# Fitting a minibinder to an acidic, proline-rich site on MutS

How does a helical protein hold a surface that mixes negative charge, greasy rings and exposed backbone? This site poses that problem. An acidic, proline-rich loop runs into short strands and a helix, so a partner must accommodate charges, cover nonpolar side chains and satisfy backbone groups, all close together.

The target is a sequence from the DNA mismatch repair protein MutS of Acidobacteriota, possibly a single domain, and the design is a 90-residue minibinder. All structures and binding changes here come from computer prediction, with none measured in the lab.

Target: MTASEDDDFDPNDPFPDPVEIEITDVFDLHTIPPRQVKAVVEEYLLEARARGFTSVRIIHGKGIGVQRDLVRSILARTSWVLSWTDAPPDAGGLGATIVHLDNTMD

Starting binder: QLSITEQLEENSKRYKKIGELFDKMLEKEGKDKAIEFFEKLFKYNKIFAALMKEELGIDPDEVIKSLKSGDFSIAKKFLNEAAVLYISNQ

Backbone model:
């Protein structure tokens, strides 16, 4: 199913309620330009933590490792990130990072 | 089930449409409804809001503050730039 912008407009309610983005334990960011990665990853981690996830998978792609290195530098600076590892082969391998979050402090 | 990135792209298209009709929507509904829309948008789309703040310097708090003061230019810029930023900035 595709969400058409024309299908969402109601002339009788021109300011429709915004659609909430579902936050899951998987975030695929490999199409995000490197300059945007910091803001997106930092906010995703906050949103995932707030929803009680203790483990998330961030898909950054394999390439030459620019996205992976950016993600991991953010993880290293985030005090409530407990650890991270390469994903297993069936979950993205070197193209993804499994991140373990501390959400015991509300 | 759409990925978070696919959801961001879908919402970018939605916001562009709203931006194109913003003056008409504002004229019909008034500034209180615009304020409610943006308050919900920033609550429900925090990643998108963070992207806009980082990339374009558009602060969600400033959008709300300007709307309350009757300045609609920042809100219109947010909606118009949201779609351009994500779709054209591959």
């Amino acid at each position: 199913m595709t969400a058409s912008e024309d299908d969402d407009f109601d002339p009788n309610d021109p300011f429709p309620d915004p659609v909430e983005i579902e936050i899951t334990d998987v975030f695929d960011l490999h199409t995000i330009p490197p300059r945007q990665v910091k803001a997106v990853v930092e906010e995703y981690l906050l949103e995932a933590r707030a929803r009680g996830f203790t483990s998330v998978r961030i898909i950054h792609g394999k390439g030459i490792g620019v996205q992976r290195d950016l993600v991991r530098s953010i993880l290293a600076r985030t005090s409530w990130v407990l650890s991270w590892t390469d994903a297993p082969p069936d979950a993205g391998g070197l193209g993804a990072t499994i991140v373990h979050l501390d959400n015991t402090m509300d | 089930q759409l990925s978070i990135t696919e959801q961001l792209e879908e919402n970018s298209k939605r916001y562009k449409k709203i931006g194109e009709l913003f003056d008409k929507m504002l004229e019909k509904e008034g500034k209180d409804k615009a304020i409610e829309f943006f308050e919900k948008l920033f609550k429900y789309n925090k990643i998108f809001a963070a992207l806009m703040k980082e990339e374009l310097g558009i602060d969600p708090d400033e959008v709300i503050k300007s709307l309350k003061s009757g300045d609609f230019s920042i809100a219109k810029k947010f909606l118009n730039e949201a779609a351009v930023l994500y779709i054209s900035n591959q």

Each step changes the baseline, meaning the best design so far. Replaced residues always belong to the binder.

## Along the binder's first helix

Step 1 puts valine in place of Met25, in helix 1, which rests against the target's Phe9, Pro14 and Phe15. What word describes the predicted consequence for binding?

Result: Decline, and a large one. The model finds no reliable way to seat the variant. Valine branches right beside the backbone, which may suit this helical position poorly. The baseline stays.

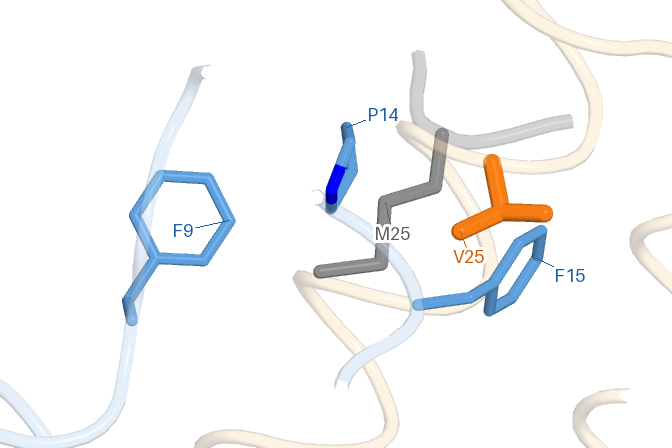
Valine in place of Met25, laid onto the earlier pose near target Phe9, Pro14 and Phe15, with the old side chain gray, the new one orange and target residues blue. The close-ups each come from a single predicted structure, whose polar contacts are dashed; the text goes by what most predictions agree on, which may be fewer bonds.

Step 2 puts isoleucine in place of the same Met25 and leucine in place of Tyr44. This helix 2 tyrosine lies against target Glu20 and shares a backbone hydrogen bond with target Ile21. Would the pair be a step backward?

Result: Yes, predicted binding worsens greatly, and the pair is dropped. Ile25 touches only target Phe15. Leu44 still meets Glu20, but the bond to Ile21 now comes from binder Asn45. Isoleucine branches as valine does and may share its problem, although either replacement could be responsible.

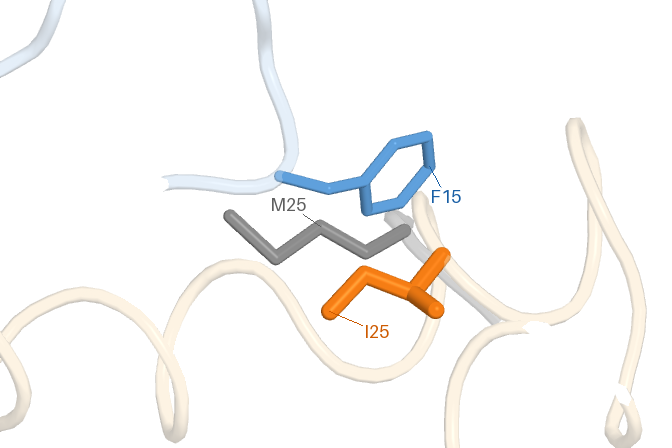
Isoleucine in place of Met25 beside target Phe15, with the old binder laid onto the new pose.

Step 3 puts isoleucine in place of Thr5, near the start of helix 1, where it hydrogen-bonds to the backbone of target Asp28. Is the expected effect on affinity enhancing, neutral or detrimental?

Result: Enhancing, and Ile5 joins the baseline. The hydrogen bond gives way to contact with target Phe27 and Ile32. Covering these greasy side chains is probably worth more than a polar bond that water can also supply.

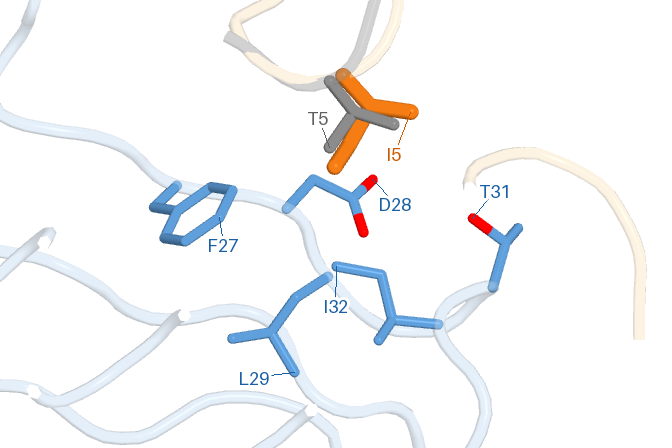
Isoleucine in place of Thr5, with target Phe27, Asp28, Leu29, Thr31 and Ile32.

Step 4 puts histidine in place of Leu21, which touches target Asp8 and Phe9 from helix 1, and asparagine in place of Ala50, which touches target Glu43 from helix 3. What change in binding is predicted?

Result: None, or close to it, so the baseline stands. His21 keeps Phe9, while Asn50 keeps Glu43 and bonds to the backbone of target Ala39. Elsewhere, binder Glu55 loses its hydrogen bond to target Gln36. Both positions may tolerate polar groups, or gains and losses may cancel.

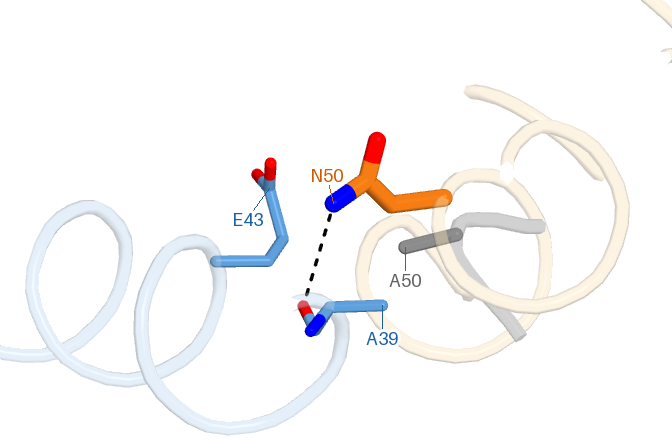
Asparagine in place of Ala50, with target Ala39 and Glu43.

## Around the target's proline-rich loop

Step 5 puts arginine in place of Tyr44, the binder residue that meets target Glu20 and the backbone of Ile21. Would this set the binder back?

Result: Yes, modelled binding weakens, and tyrosine stays. Arg44 keeps both contacts, adding a salt bridge to target Asp17 and a hydrogen bond to the backbone of Pro18. The contacts alone do not explain the loss. Perhaps a rigid aromatic ring supports this region better than a flexible chain does.

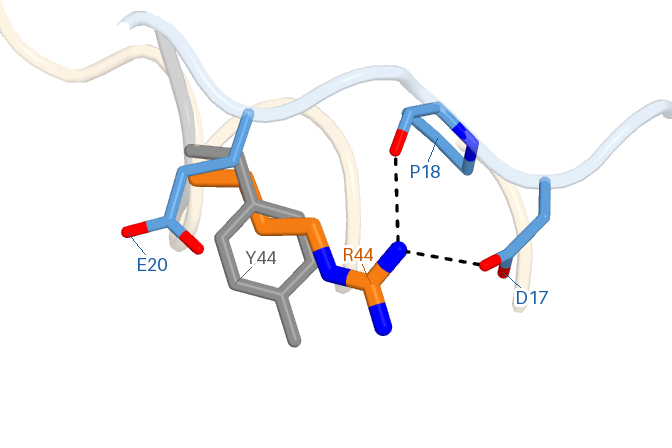
Arginine in place of Tyr44, with target Asp17, Pro18 and Glu20.

Step 6 puts leucine in place of Glu29, which lies against target Pro14 and Phe15 from helix 1, and histidine in place of Asn45. That loop residue touches target Ile21 and bonds to the backbone of Val19. How should the predicted effect on affinity be classed?

Result: Detrimental, and neither is kept. Leu29 retains only Phe15. His45 preserves the asparagine's contacts, but binder Asn11 and Arg14 both lose hold of target Val19. The larger ring may crowd its neighbours, though its effect cannot be separated from the leucine's.

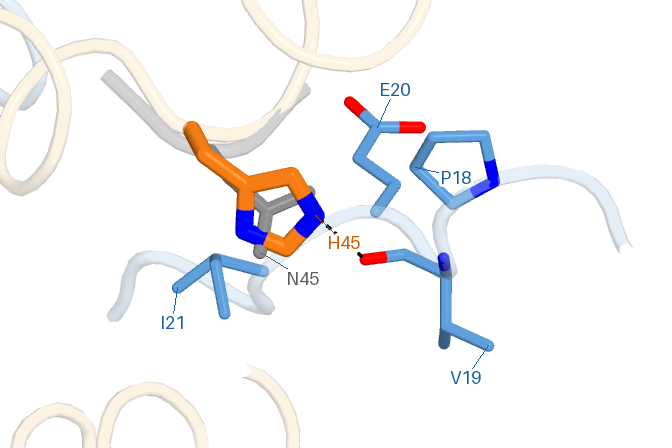
Histidine in place of Asn45, with target Pro18, Val19, Glu20 and Ile21.

Step 7 puts phenylalanine in place of Leu41, which sits against target Pro18 from helix 2. What word sums up the computed consequence for binding?

Result: Decline, so leucine remains. Phe41 touches the same proline and gains no new partner. Aromatic rings often pair well with proline, but this space may be better shaped for leucine.

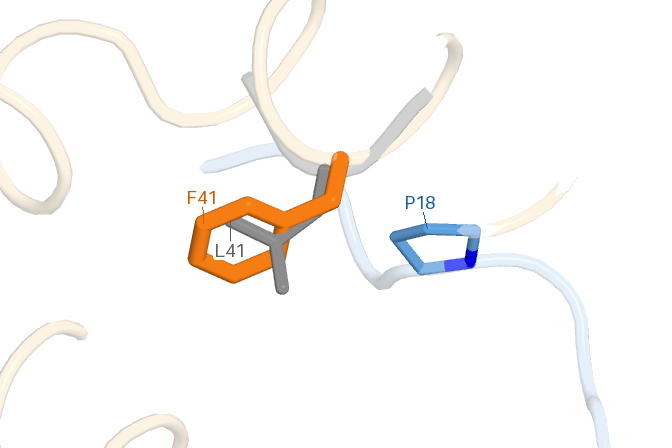
Phenylalanine in place of Leu41 beside target Pro18.

Step 8 puts serine in place of Met25, which in this baseline touches target Pro14 and Phe15, and alanine in place of Ser88, which grazes target Thr31 from helix 5. Would these be a step backward?

Result: No, a predicted step forward, and both enter the baseline. Ser25 keeps both neighbours and hydrogen-bonds to the backbone of Pro14, while Ala88 remains marginal. A small, unbranched donor plausibly suits this spot better than valine or isoleucine, but neither replacement is tested alone.

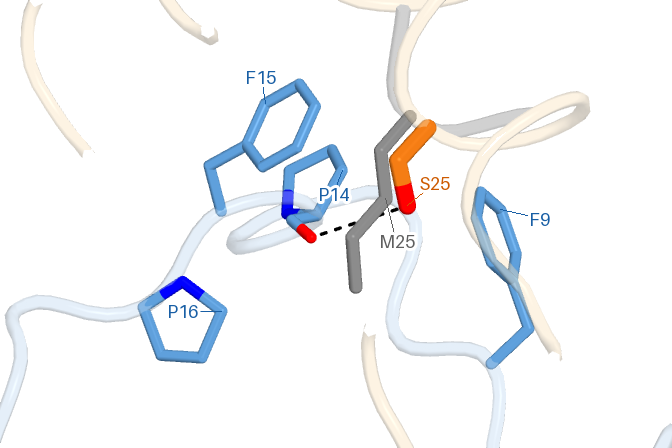
Serine in place of Met25, with target Phe9, Pro14, Phe15 and Pro16.

Step 9 puts lysine in place of Tyr15, whose ring meets target Pro18 from helix 1. Is the modelled effect on affinity enhancing, neutral or detrimental?

Result: Strongly detrimental, and tyrosine is retained. No trustworthy bound arrangement emerges. Lysine complements the target's overall charge, but the local partner is a nonpolar ring. Tyrosine probably covers it and may also brace the binder's helices.

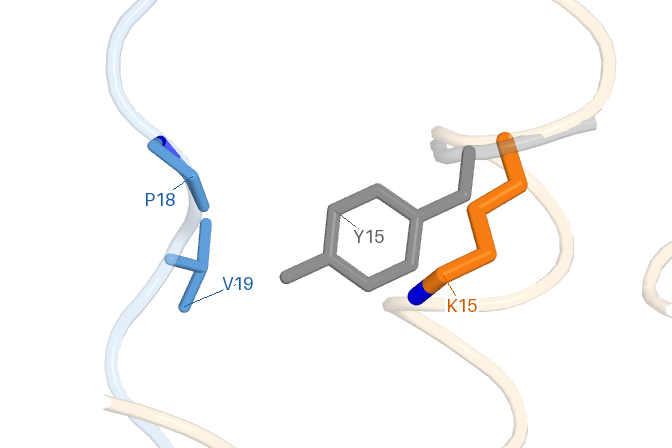
Lysine in place of Tyr15, with target Pro18 and Val19.

Step 10 makes two replacements in helix 1: alanine in place of Ile4, which nestles against target Ile23, Phe27 and Tyr44, and tryptophan in place of Leu21, which touches target Phe9. What word describes the expected change in binding?

Result: Decline, a steep one, and both are discarded. Trp21 reaches target Phe9, Asp10 and Phe15 and bonds to the Asp10 backbone, but Ala4 makes no lasting contact. Uncovering the hydrophobic patch at position 4 is a likely cost, though the bulky tryptophan could also contribute.

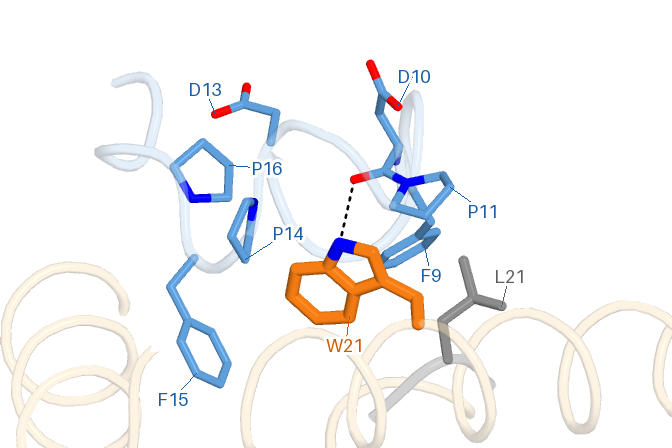
Tryptophan in place of Leu21, with target Phe9, Asp10, Pro11, Asp13, Pro14, Phe15 and Pro16.

Step 11 puts isoleucine in place of Lys40, in helix 2, which forms a salt bridge with target Asp17 and leans on Pro18. Would the binder lose ground?

Result: Yes, predicted binding worsens sharply, so lysine stays. Ile40 still touches Pro18, but the salt bridge is gone. Lysine probably fits because its carbon chain covers the proline while its charged tip meets the aspartate.

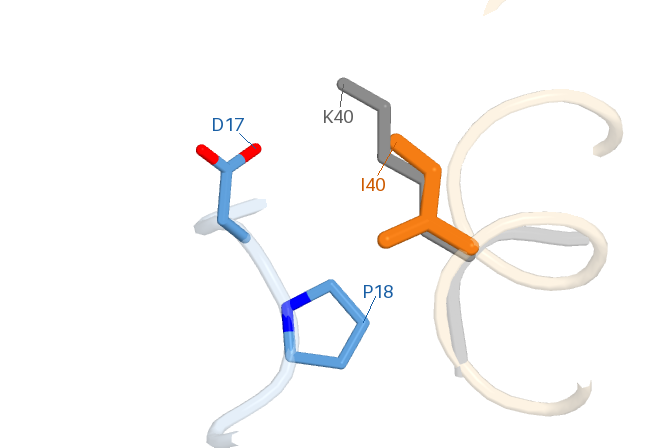
Isoleucine in place of Lys40, with target Asp17 and Pro18.

## Across the helical face

Step 12 puts threonine in place of Ile5, which covers target Phe27 and Ile32, and leucine in place of Ser25, which touches target Pro14 and Phe15 and bonds to the Pro14 backbone. How does the computed effect on affinity classify?

Result: Detrimental, and the baseline holds. Thr5 returns to the backbone of target Asp28, while Leu25 keeps the serine's neighbours without its hydrogen bond. Undoing step 3 could account for the decline by itself, so this says little about leucine.

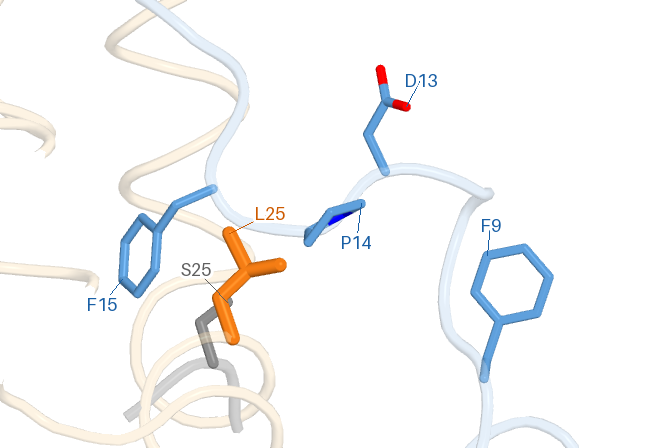
Leucine in place of Ser25, with target Phe9, Asp13, Pro14 and Phe15.

Step 13 puts methionine in place of Glu20, in helix 1, whose negative charge lies near that of target Glu5. What is the predicted change in binding?

Result: None to speak of, and glutamate remains. Met20 only brushes target Asp6. The like charges probably cost little at this edge, where water can screen them.

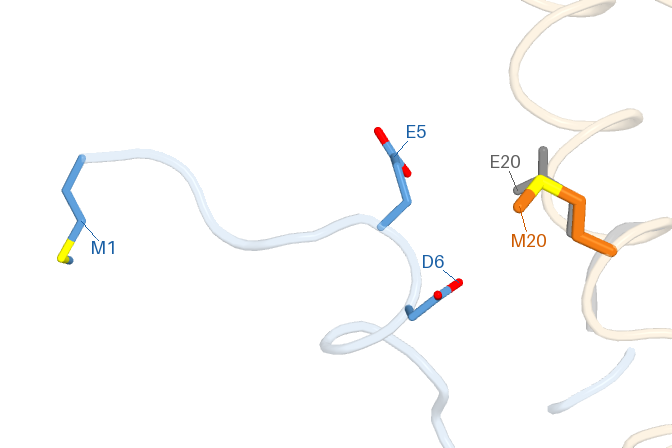
Methionine in place of Glu20, with target Met1, Glu5 and Asp6.

Step 14 puts methionine in place of Ile4, the binder's contact with target Ile23, Phe27 and Tyr44. Would that be a step backward?

Result: Yes, expected binding worsens, and isoleucine is kept. Met4 touches the same residues, so lost partners are not the explanation. The stiffer isoleucine may fill the patch more snugly, with less freedom to surrender on binding.

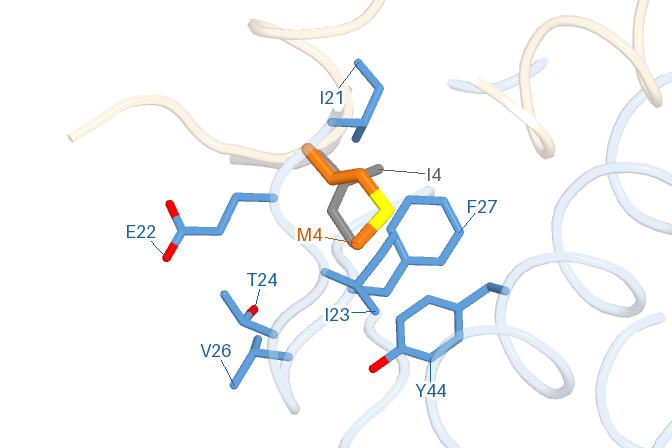
Methionine in place of Ile4, with target Ile21, Glu22, Ile23, Thr24, Val26, Phe27 and Tyr44.

Step 15 puts glutamine in place of Leu51, in helix 3, which presses against Gln36 and Val40 of the target's helix. Is the predicted effect on affinity enhancing, neutral or detrimental?

Result: Strongly detrimental, so leucine stays. The model cannot settle on a dependable complex. Glutamine is similar in size, but burying its polar amide against a valine is probably costly.

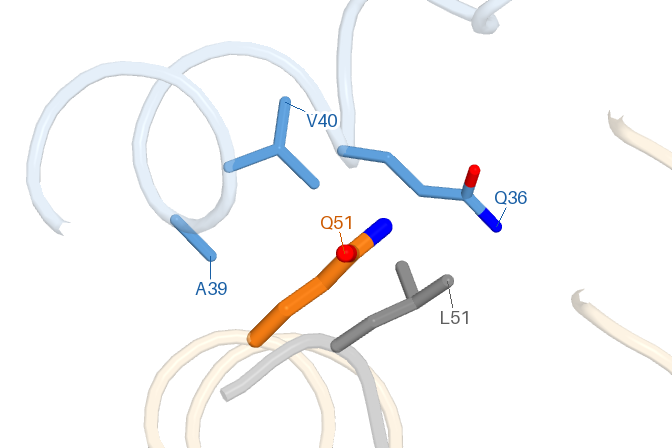
Glutamine in place of Leu51, laid onto the earlier pose near target Gln36, Ala39 and Val40.

Step 16 puts tyrosine in place of Phe37, which meets target Phe15, Pro16 and Pro18 from helix 2, and asparagine in place of Lys46, which lies along target Glu43 and Glu47 from helix 3. What word captures the modelled consequence for binding?

Result: Decline, by a wide margin, and neither is adopted. Both keep their partners, and Asn46 hydrogen-bonds to Glu47, but binder Ile4 loses target Tyr44 and binder Gln7 loses target Ile21. A hydroxyl in a greasy spot, a positive charge removed beside glutamates, or both may be responsible.

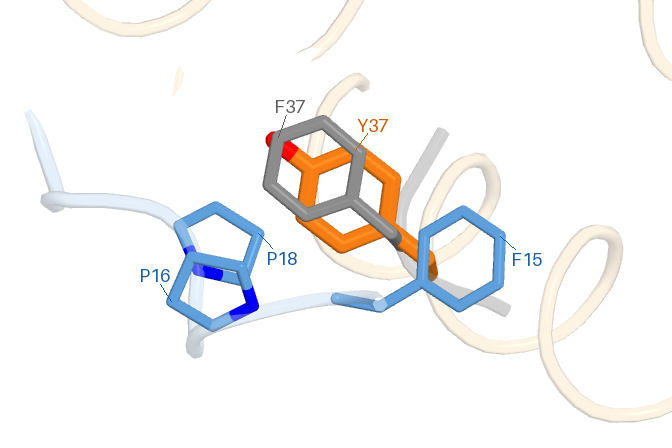
Tyrosine in place of Phe37, with target Phe15, Pro16 and Pro18.

## The whole interface

The best design is the baseline from step 8, carrying isoleucine in place of Thr5, serine in place of Met25 and alanine in place of Ser88. It is predicted to bind far better than the starting binder, with a confidently modelled interface.

Final binder: QLSIIEQLEENSKRYKKIGELFDKSLEKEGKDKAIEFFEKLFKYNKIFAALMKEELGIDPDEVIKSLKSGDFSIAKKFLNEAAVLYIANQ

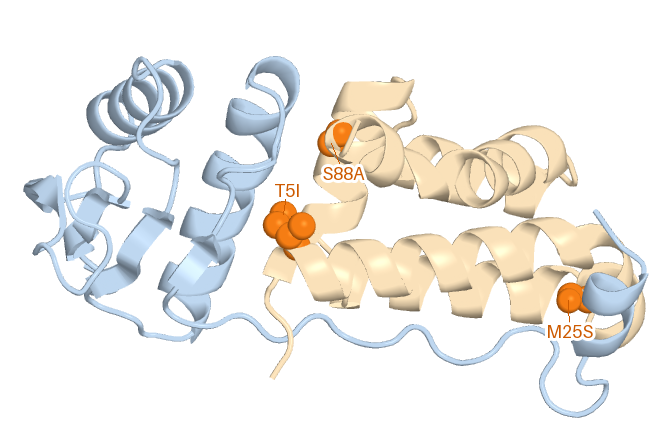
The whole final complex, with the target pale blue, the binder pale orange and side chains that differ from the start as orange spheres.

The predictions favor well-fitted hydrophobic side chains at the main contacts: binder Ile4 and Ile5 over the patch around target Phe27, Leu51 against target Val40, and Tyr15 and Leu41 around target Pro18. They favor a positive charge at binder position 40, facing target Asp17, and tyrosine at 44. With less certainty, because they change only in pairs, they favor a small hydrogen-bond donor at 25 and keeping Phe37, Asn45 and Lys46. Binder position 20 appears more forgiving, as perhaps do 21 and 50.

The predictions argue against valine or similar branching at 25, polar tips at 15 and 51, and extra bulk at 41. They also discourage choosing a replacement merely because it adds contacts: this target appears to want the right shape and chemistry at each position.